# Fitting a minibinder to a charged, loop-rich site

The site on this bacterial carbohydrate-binding domain-containing protein mixes aromatic side chains with charged, glycine-containing loops. A binder must cover the nonpolar surface while compensating any polar groups it removes from water.

Target sequence: MEYRVNRLTQPPALNADWADPIWQAAEIIRIEQFRPESSDHRPLTEARLLYSDAGIHGIFRAHDRYVRCVHTQFQDLVCKDSCVEVYFQPKAGQAENNGYLNLEMSGNGTLLSYYITDAKRAPGGFKAFVKLTPEQGRQVDIRSTLPAVVEPELSEPTEWCLQFFLPFTLLEAYVGPLGALPGQTWRCNLFKCADETSHPHWASWRPVRELNFHAPETFGAIRFA

Starting binder, 63 residues: MLTPEEREKKITRLKAIFLRQEREFMSEEEMERIESLPPEEFYEEQKDYVRELSKRISGEPLD

The predicted pose of the binder on its target:
């Protein structure tokens, strides 16, 4: 089952507003496949994806609780915080340029992003990967409804939203030319985690077989309309 | 007090978090070795880390 990514003629405003009418062009992705290692806090997280000529636009909405965001530097291990993620693999199955680029985004908008060609575990992280540079990280626009620091952890139910823009030119720096998007199918998965909060949990759009999101063999499919 | 089953489940969760977070610092061989440890052996080997993380996570204490 593929998720259809519909095209926009104009980019959406970067406002992190799930209620913005532009998002009605996108069907809802439900990030609801929880790993059994999760606590009894299993928040529903939703996402919507669209694209423009310039890149991919996405928004997350988390119906959350126990929200904590204390990591604030590009490439911090944001999975320790309340965190949403999306991984894109445009050329899965090709002999070259077949890695995936991940966006891990804490509730405060802090980004970790790598390009991974071999996700086997190794000293330094992965057997073959590259960390995006700060210049490249600044090309990913992120807006969140949460403040820059959420500490102490919030004990109340907290709905929060996070919107991102990923330029195609940034992806092409790693995977080469993408060409015309209509009709393309990419491998993709989306996640929610909160490793070092009081109620850790791990959820994905498409199921993973162990507590490890870096499992491209389990990614789902998105198709550009 | 945790039952033996609840204790094993909690240690297993903490082991899963440990393996997720420590990938930048361990070889594939060391991670595979740790993955194979029974829960109580993992706890004894990584006791300081497990105790500190357990304080953040809700529920009954391990000790």
């Amino acid at each position: 089952m593929e998720y259809r990514v519909n095209r926009l003629t104009q980019p959406p405003a970067l406002n992190a507003d799930w209620a913005d009418p532009i998002w009605q062009a996108a069907e809802i992705i439900r990030i609801e496949q929880f790993r059994p290692e999760s606590s009894d806090h299993r928040p529903l997280t939703e996402a919507r994806l669209l694209y423009s000529d310039a890149g991919i636009h996405g928004i997350f909405r988390a119906h959350d609780r126990y929200v904590r965001c204390v990591h604030t530097q590009f490439q911090d291990l944001v999975c320790k915080d309340s965190c949403v993620e999306v991984y894109f693999q445009p050329k899965a199955g090709q002999a070259e340029n077949n890695g995936y680029l991940n966006l891990e985004m804490s509730g405060n908008g802090t980004l970790l992003s790598y390009y991974i060609t071999d996700a086997k575990r190794a000293p330094g992280g992965f057997k073959a990967f590259v960390k995006l540079t700060p210049e490249q990280g600044r090309q990913v626009d992120i807006r969140s409804t949460l403040p820059a620091v959420v500490e102490p952890e919030l004990s109340e139910p907290t709905e929060w939203c996070l919107q991102f823009f990923l330029p195609f030119t940034l992806l092409e720096a790693y995977v080469g030319p993408l060409g015309a998007l209509p009709g393309q199918t990419w491998r993709c998965n989306l996640f929610k985690c909160a490793d070092e909060t009081s109620h850790p949990h791990w959820a994905s759009w498409r199921p993973v077989r162990e507590l490890n999101f870096h499992a491209p063999e389990t990614f789902g499919a998105i198709r550009f309309a | 007090m945790l039952t033996p089953e609840e204790r094993e489940k909690k240690i297993t969760r903490l082991k899963a978090i440990f393996l997720r977070q420590e990938r930048e610092f361990m070889s594939e061989e060391e991670m595979e070795r740790i993955e194979s440890l029974p829960p109580e052996e993992f706890y004894e080997e990584q006791k300081d880390y497990v105790r500190e993380l357990s304080k953040r996570i809700s529920g009954e204490p391990l000790d």

Every structure and binding outcome here is a prediction from a modelled interface, not a measurement. Each variant is built on the running best and compared with it, and only improvements are carried forward.

## 1. Arg20 to Ile

Should Arg20 to Ile be adopted, the target is predicted to be held more weakly. In the binder's first helix, Arg20 forms a salt bridge with target Asp195 and lies against target Trp202 and Leu211. Isoleucine lacks both its charge and its reach, which may explain why no reliable pose emerges.

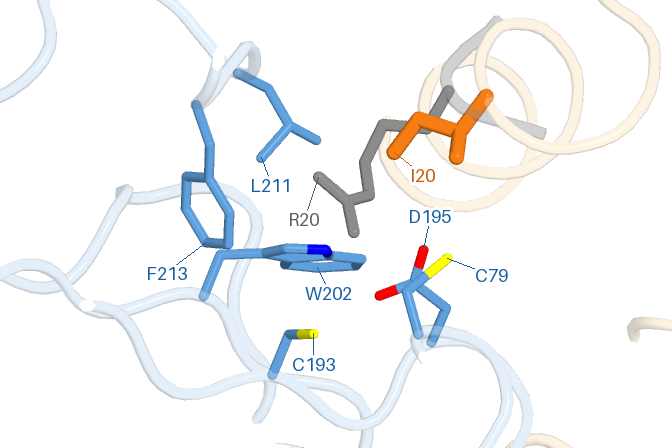
Arg20 to Ile, old side chain gray and new orange, with target residues including Asp195, Trp202 and Leu211 in blue. Each close-up shows one of several predicted models, with close polar atoms joined by dashes; the text goes by what most predictions agree on, which may be fewer bonds.

## 2. Glu24 to Pro, Met31 to Tyr

According to the model, swapping Glu24 to Pro and Met31 to Tyr leaves binding about the same. Binder loop position 24 gives up a hydrogen bond to target Tyr114 and a salt bridge to target Lys131, and its backbone hydrogen bond moves from target Gly124 to Gly125. Binder Tyr31, like methionine, rests against target Arg121.

Elsewhere, binder Arg20 gains a salt bridge to target Glu85 while binder Glu28 loses one to target Lys120, so gains and losses may cancel. Neither swap is kept.

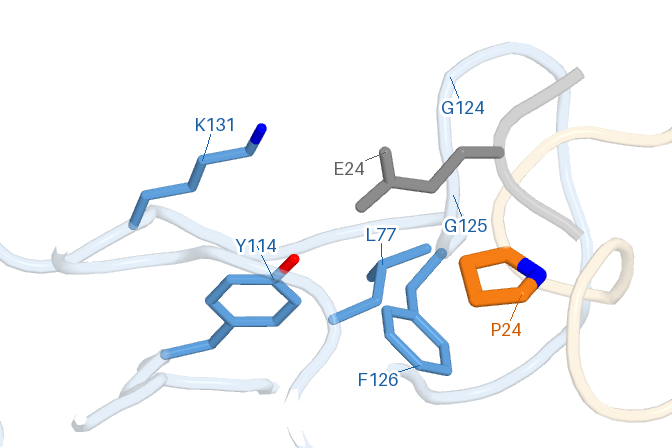
Glu24 to Pro, with target Tyr114, Gly124, Gly125 and Lys131.

## 3. Arg20 to Leu

If the binder changes Arg20 to Leu, its complex is expected to form less readily. Again the binder cannot be placed with confidence. Leucine suits helices better than isoleucine yet also falls short, suggesting that this pocket needs arginine's charge or length.

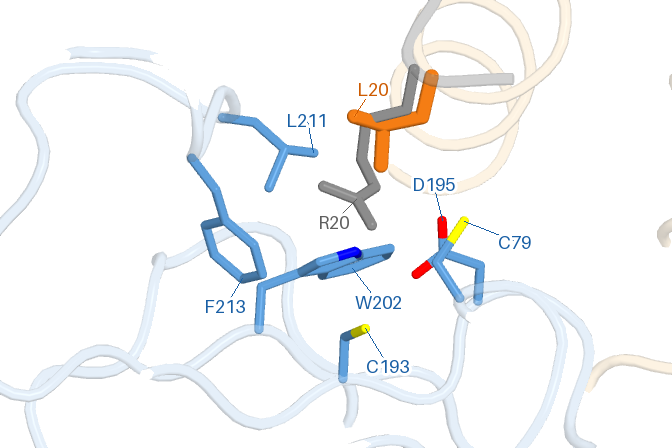
Arg20 to Leu, with target Asp195, Trp202 and Phe213.

## 4. Arg13 to Gly, Gln21 to Glu

With Arg13 to Gly and Gln21 to Glu, the predicted hold on the target is far weaker. Binder Arg13 ordinarily hydrogen-bonds to the backbone of target Glu37 and Ser38 and covers target Pro200 and Trp202, while binder Gln21 meets target Lys80. The variant has no dependable pose. Glycine may loosen the first helix, and glutamate adds charge near an acidic surface, but their effects cannot be separated.

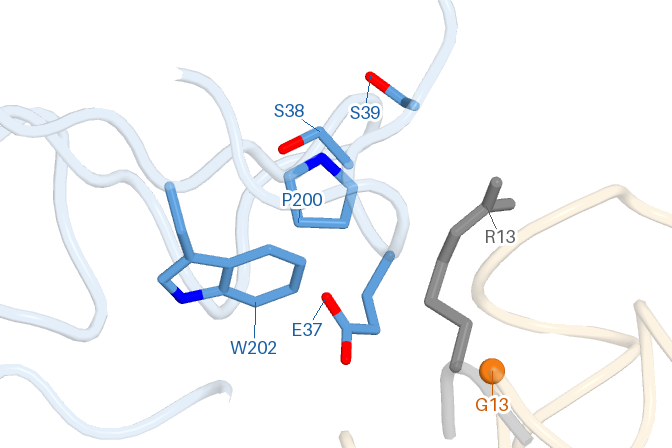
Arg13 to Gly, with target Glu37, Ser38, Pro200 and Trp202.

## 5. Glu22 to Asp, Met26 to Ile

In the model, swapping Glu22 to Asp and Met26 to Ile increases binding. Before and after, binder position 22 has no lasting partner, and position 26 only grazes target Ala122 and Pro123. Nearby, the backbone of binder Leu19 gains a hydrogen bond to target Arg121, and binder Arg20 reaches target Phe213, though binder Ala16 leaves target Leu211. The pair may act indirectly by reshaping their loop. This becomes the running best.

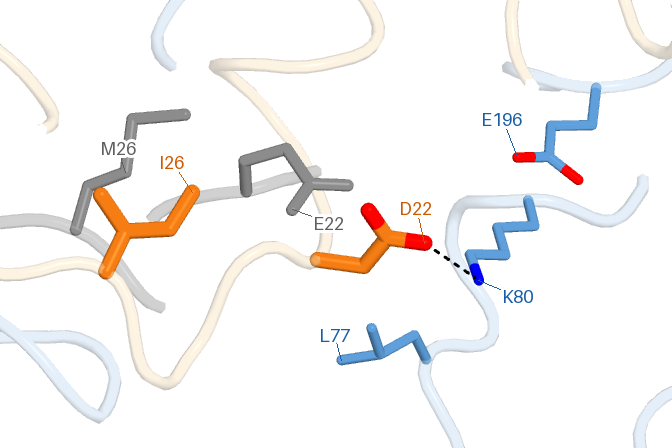
Glu22 to Asp and Met26 to Ile, with target Leu77, Lys80 and Glu196.

## 6. Met31 to Tyr

If Met31 changes to Tyr, the complex is predicted to form more readily. From the binder's second helix, either residue leans on target Arg121, but an aromatic ring plausibly suits the flat, positive guanidinium group better. That arginine also gains a salt bridge with binder Glu28 while losing its hydrogen bond to binder Leu19. Tyr31 is carried forward.

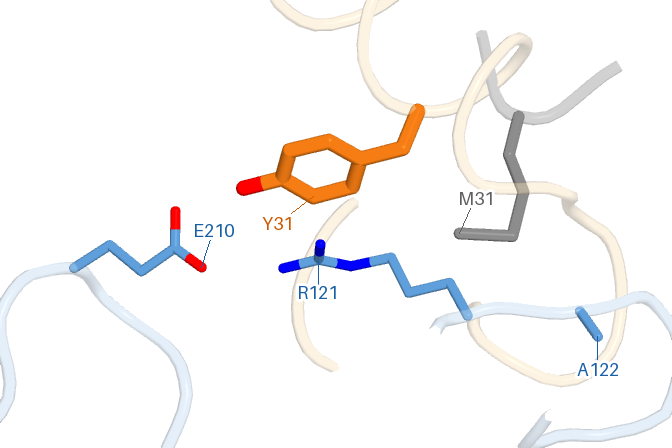
Met31 to Tyr, with target Arg121, Ala122 and Glu210.

## 7. Arg56 to Glu

Should Arg56 to Glu be adopted, a weaker hold is expected. In the binder's fourth helix, Arg56 lies along target Glu196 and hydrogen-bonds to its backbone, despite the like charge of nearby target Arg68. Glutamate forfeits these contacts and puts a negative charge beside Glu196, probably exchanging one repulsion for another.

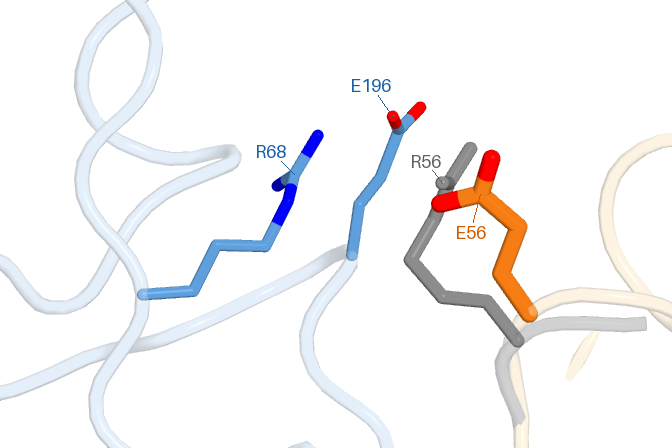
Arg56 to Glu, with target Arg68 and Glu196.

## 8. Gln21 to Glu, Ile26 to Leu

According to the model, swapping Gln21 to Glu and Ile26 to Leu greatly decreases binding. In the running best, Gln21 touches target Lys80 and Glu196 and hydrogen-bonds to target Asp195, whereas binder Ile26 is peripheral. No trustworthy pose remains. Repulsion from the target's acids is a plausible cause, since both variants containing Glu21 fare badly, although neither isolates it.

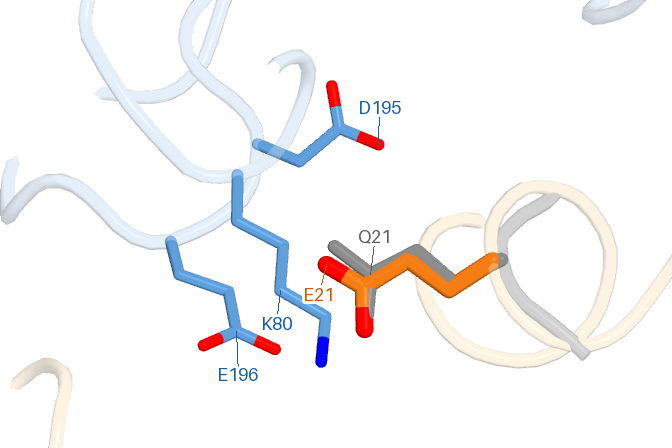
Gln21 to Glu, with target Lys80, Asp195 and Glu196.

## 9. Arg23 to Phe

If the binder changes Arg23 to Phe, the complex is expected to form about as readily. This loop arginine only brushes target Leu77, and phenylalanine finds no stable partner, so little seems lost or gained. Arg23 stays.

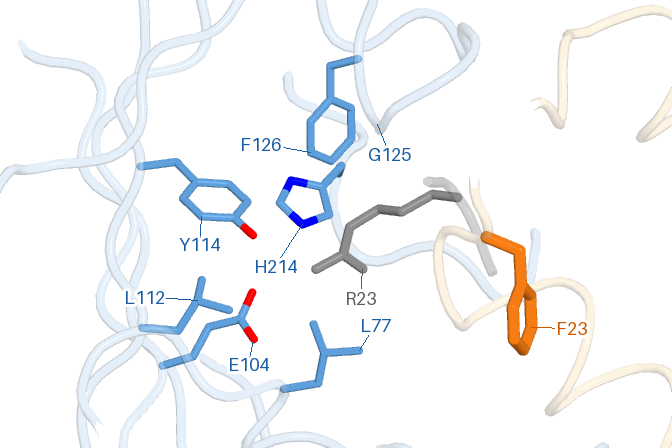
Arg23 to Phe, with target Leu77, Tyr114 and Phe126.

## 10. Arg20 to Trp, Ile26 to Trp

With Arg20 to Trp and Ile26 to Trp, the target is predicted to be held far more weakly. Binder Trp20 still meets target Trp202, Leu211 and Phe213, but the salt bridges to target Glu85 and Asp195 vanish and the pose shifts. Binder Trp26 stays at the margin. Either swap could contribute, though the result fits the earlier suggestion that nonpolar contact cannot replace Arg20.

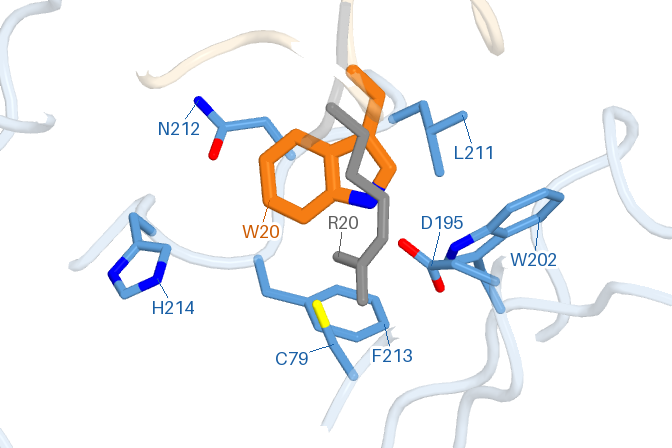
Arg20 to Trp, with target Asp195, Trp202, Leu211 and Phe213.

## 11. Glu24 to Pro, Glu35 to Arg

In the model, swapping Glu24 to Pro and Glu35 to Arg increases binding. By now binder Glu24 only skims target Gly125, and Pro24 makes no persistent contact. Position 35, in the binder's second helix, has none before or after. Proline may stiffen the loop, but the contacts do not explain the gain. Both swaps join the running best.

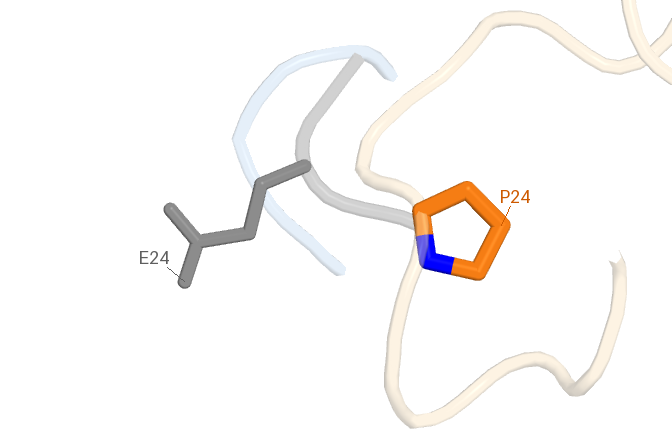
Glu24 to Pro, with the old binder laid onto the new pose and no target residue near enough to draw.

## 12. Arg23 to Pro

If Arg23 changes to Pro, the complex is predicted to form more readily. In the current running best, Arg23 forms salt bridges with target Asp195 and Glu196 but sits near the positive target Lys80. Proline instead nestles against the rings of target Tyr114 and Phe126. Binder Pro24 now meets target Arg121 and makes a backbone hydrogen bond with target Gly125. Consecutive prolines probably hold the loop in a complementary shape. Pro23 is kept.

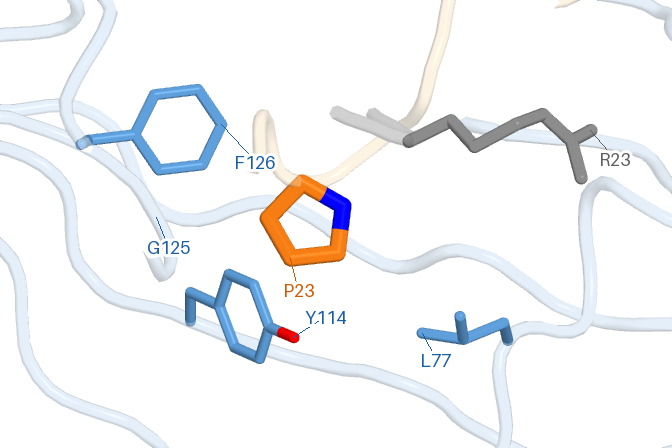
Arg23 to Pro, with the old binder laid onto the new pose beside target Leu77, Tyr114, Gly125 and Phe126.

## 13. Pro24 to Ile

Should Pro24 to Ile be adopted, a far weaker hold is expected. Isoleucine loses proline's contacts with target Arg121, Gly125 and Phe126. Binder Pro23 also leaves target Tyr114, and binder Asp22 loses a hydrogen bond to target His214. These spreading losses suggest that proline's backbone constraint matters more than its hydrophobicity.

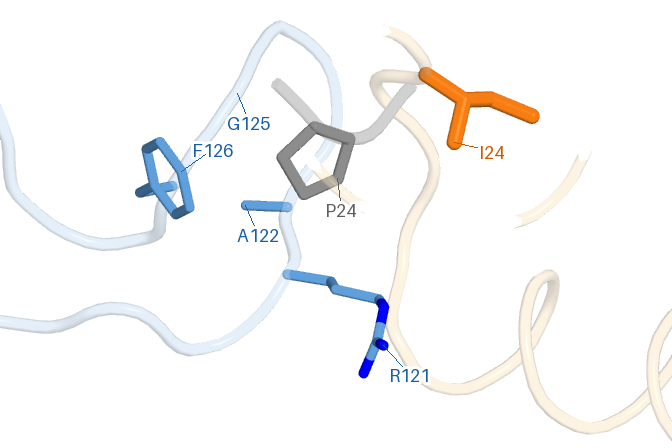
Pro24 to Ile, with target Arg121, Gly125 and Phe126.

## 14. Tyr31 to Ala

According to the model, Tyr31 to Ala decreases binding. Alanine still touches target Arg121, but a methyl group presumably covers it less well than a ring. The hydrogen bond from binder Glu28 to that arginine's backbone also disappears, and the like charge of binder Arg35 comes close.

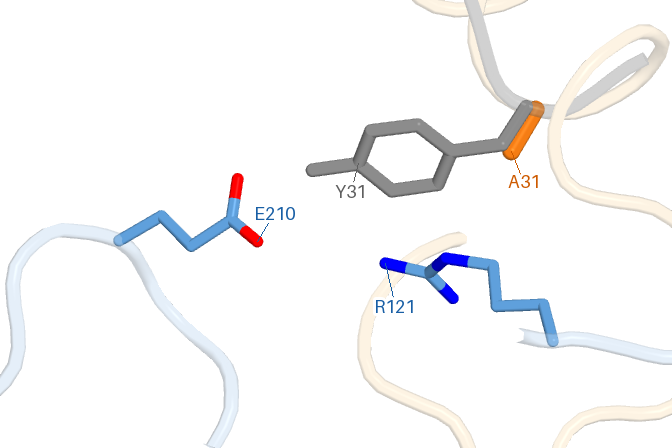
Tyr31 to Ala, with target Arg121 and Glu210.

## 15. Phe25 to Thr

If the binder changes Phe25 to Thr, the complex is expected to form about as readily. Either loop residue makes only glancing contact around target Ala122 and Pro123, so the ring appears to contribute little. Phe25 stays.

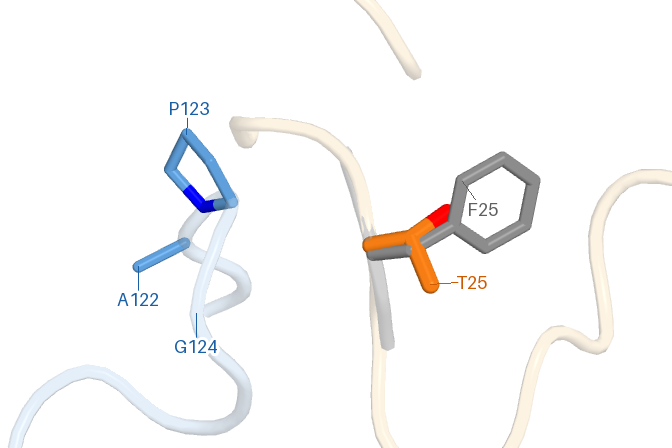
Phe25 to Thr, with target Ala122, Pro123 and Gly124.

## 16. Leu53 to Phe

With Leu53 to Phe, the predicted hold is far weaker. Leu53, in the binder's fourth helix, rests against target Glu196. Phenylalanine loses that contact, and binder Ile17 parts from target Pro200. The larger ring may disturb how the helices sit on the target.

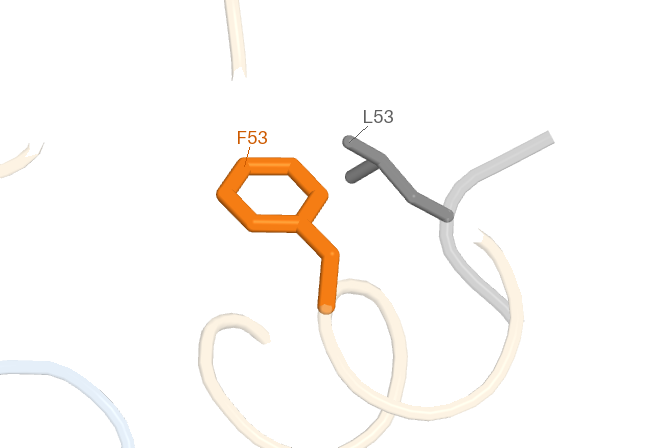
Leu53 to Phe, with the old binder laid onto the new pose and no target residue near enough to draw.

## What this target wants

The overall best is variant 12, with a confidently modelled interface and far better predicted binding than the start. It carries Glu22 to Asp, Arg23 to Pro, Glu24 to Pro, Met26 to Ile, Met31 to Tyr and Glu35 to Arg.

Final sequence: MLTPEEREKKITRLKAIFLRQDPPFISEEEYERIRSLPPEEFYEEQKDYVRELSKRISGEPLD

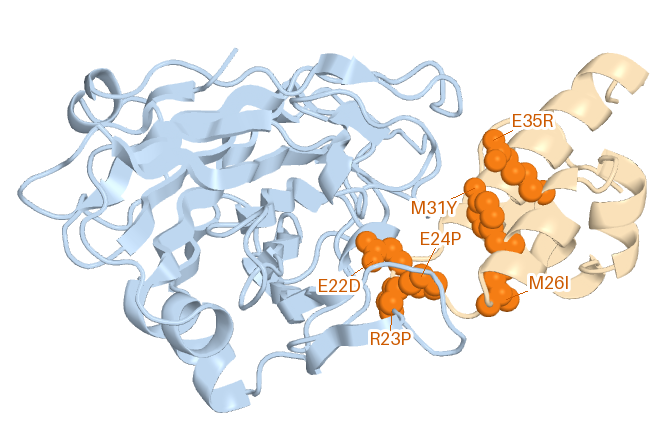
The final complex, target pale blue and binder pale orange, with side chains that differ from the start as orange spheres.

The predictions favor arginine at binder position 20, pairing with target Asp195 amid nonpolar residues. They favor prolines at binder positions 23 and 24, against target Tyr114, Gly125 and Phe126, although the value of Pro24 appears to depend on the surrounding sequence. Target Arg121 is best served by an aromatic ring at binder position 31, supported by Glu28, and target Glu196 by binder Leu53 and Arg56. Binder Arg13, Ile17 and Ser58 also make contacts in the final model, though none is tested alone.

The predictions argue against nonpolar replacements at binder position 20, glutamate at 56 and probably 21, isoleucine at 24, a tiny side chain at 31 and a bulky ring at 53. Position 25, at the interface's edge, appears more forgiving.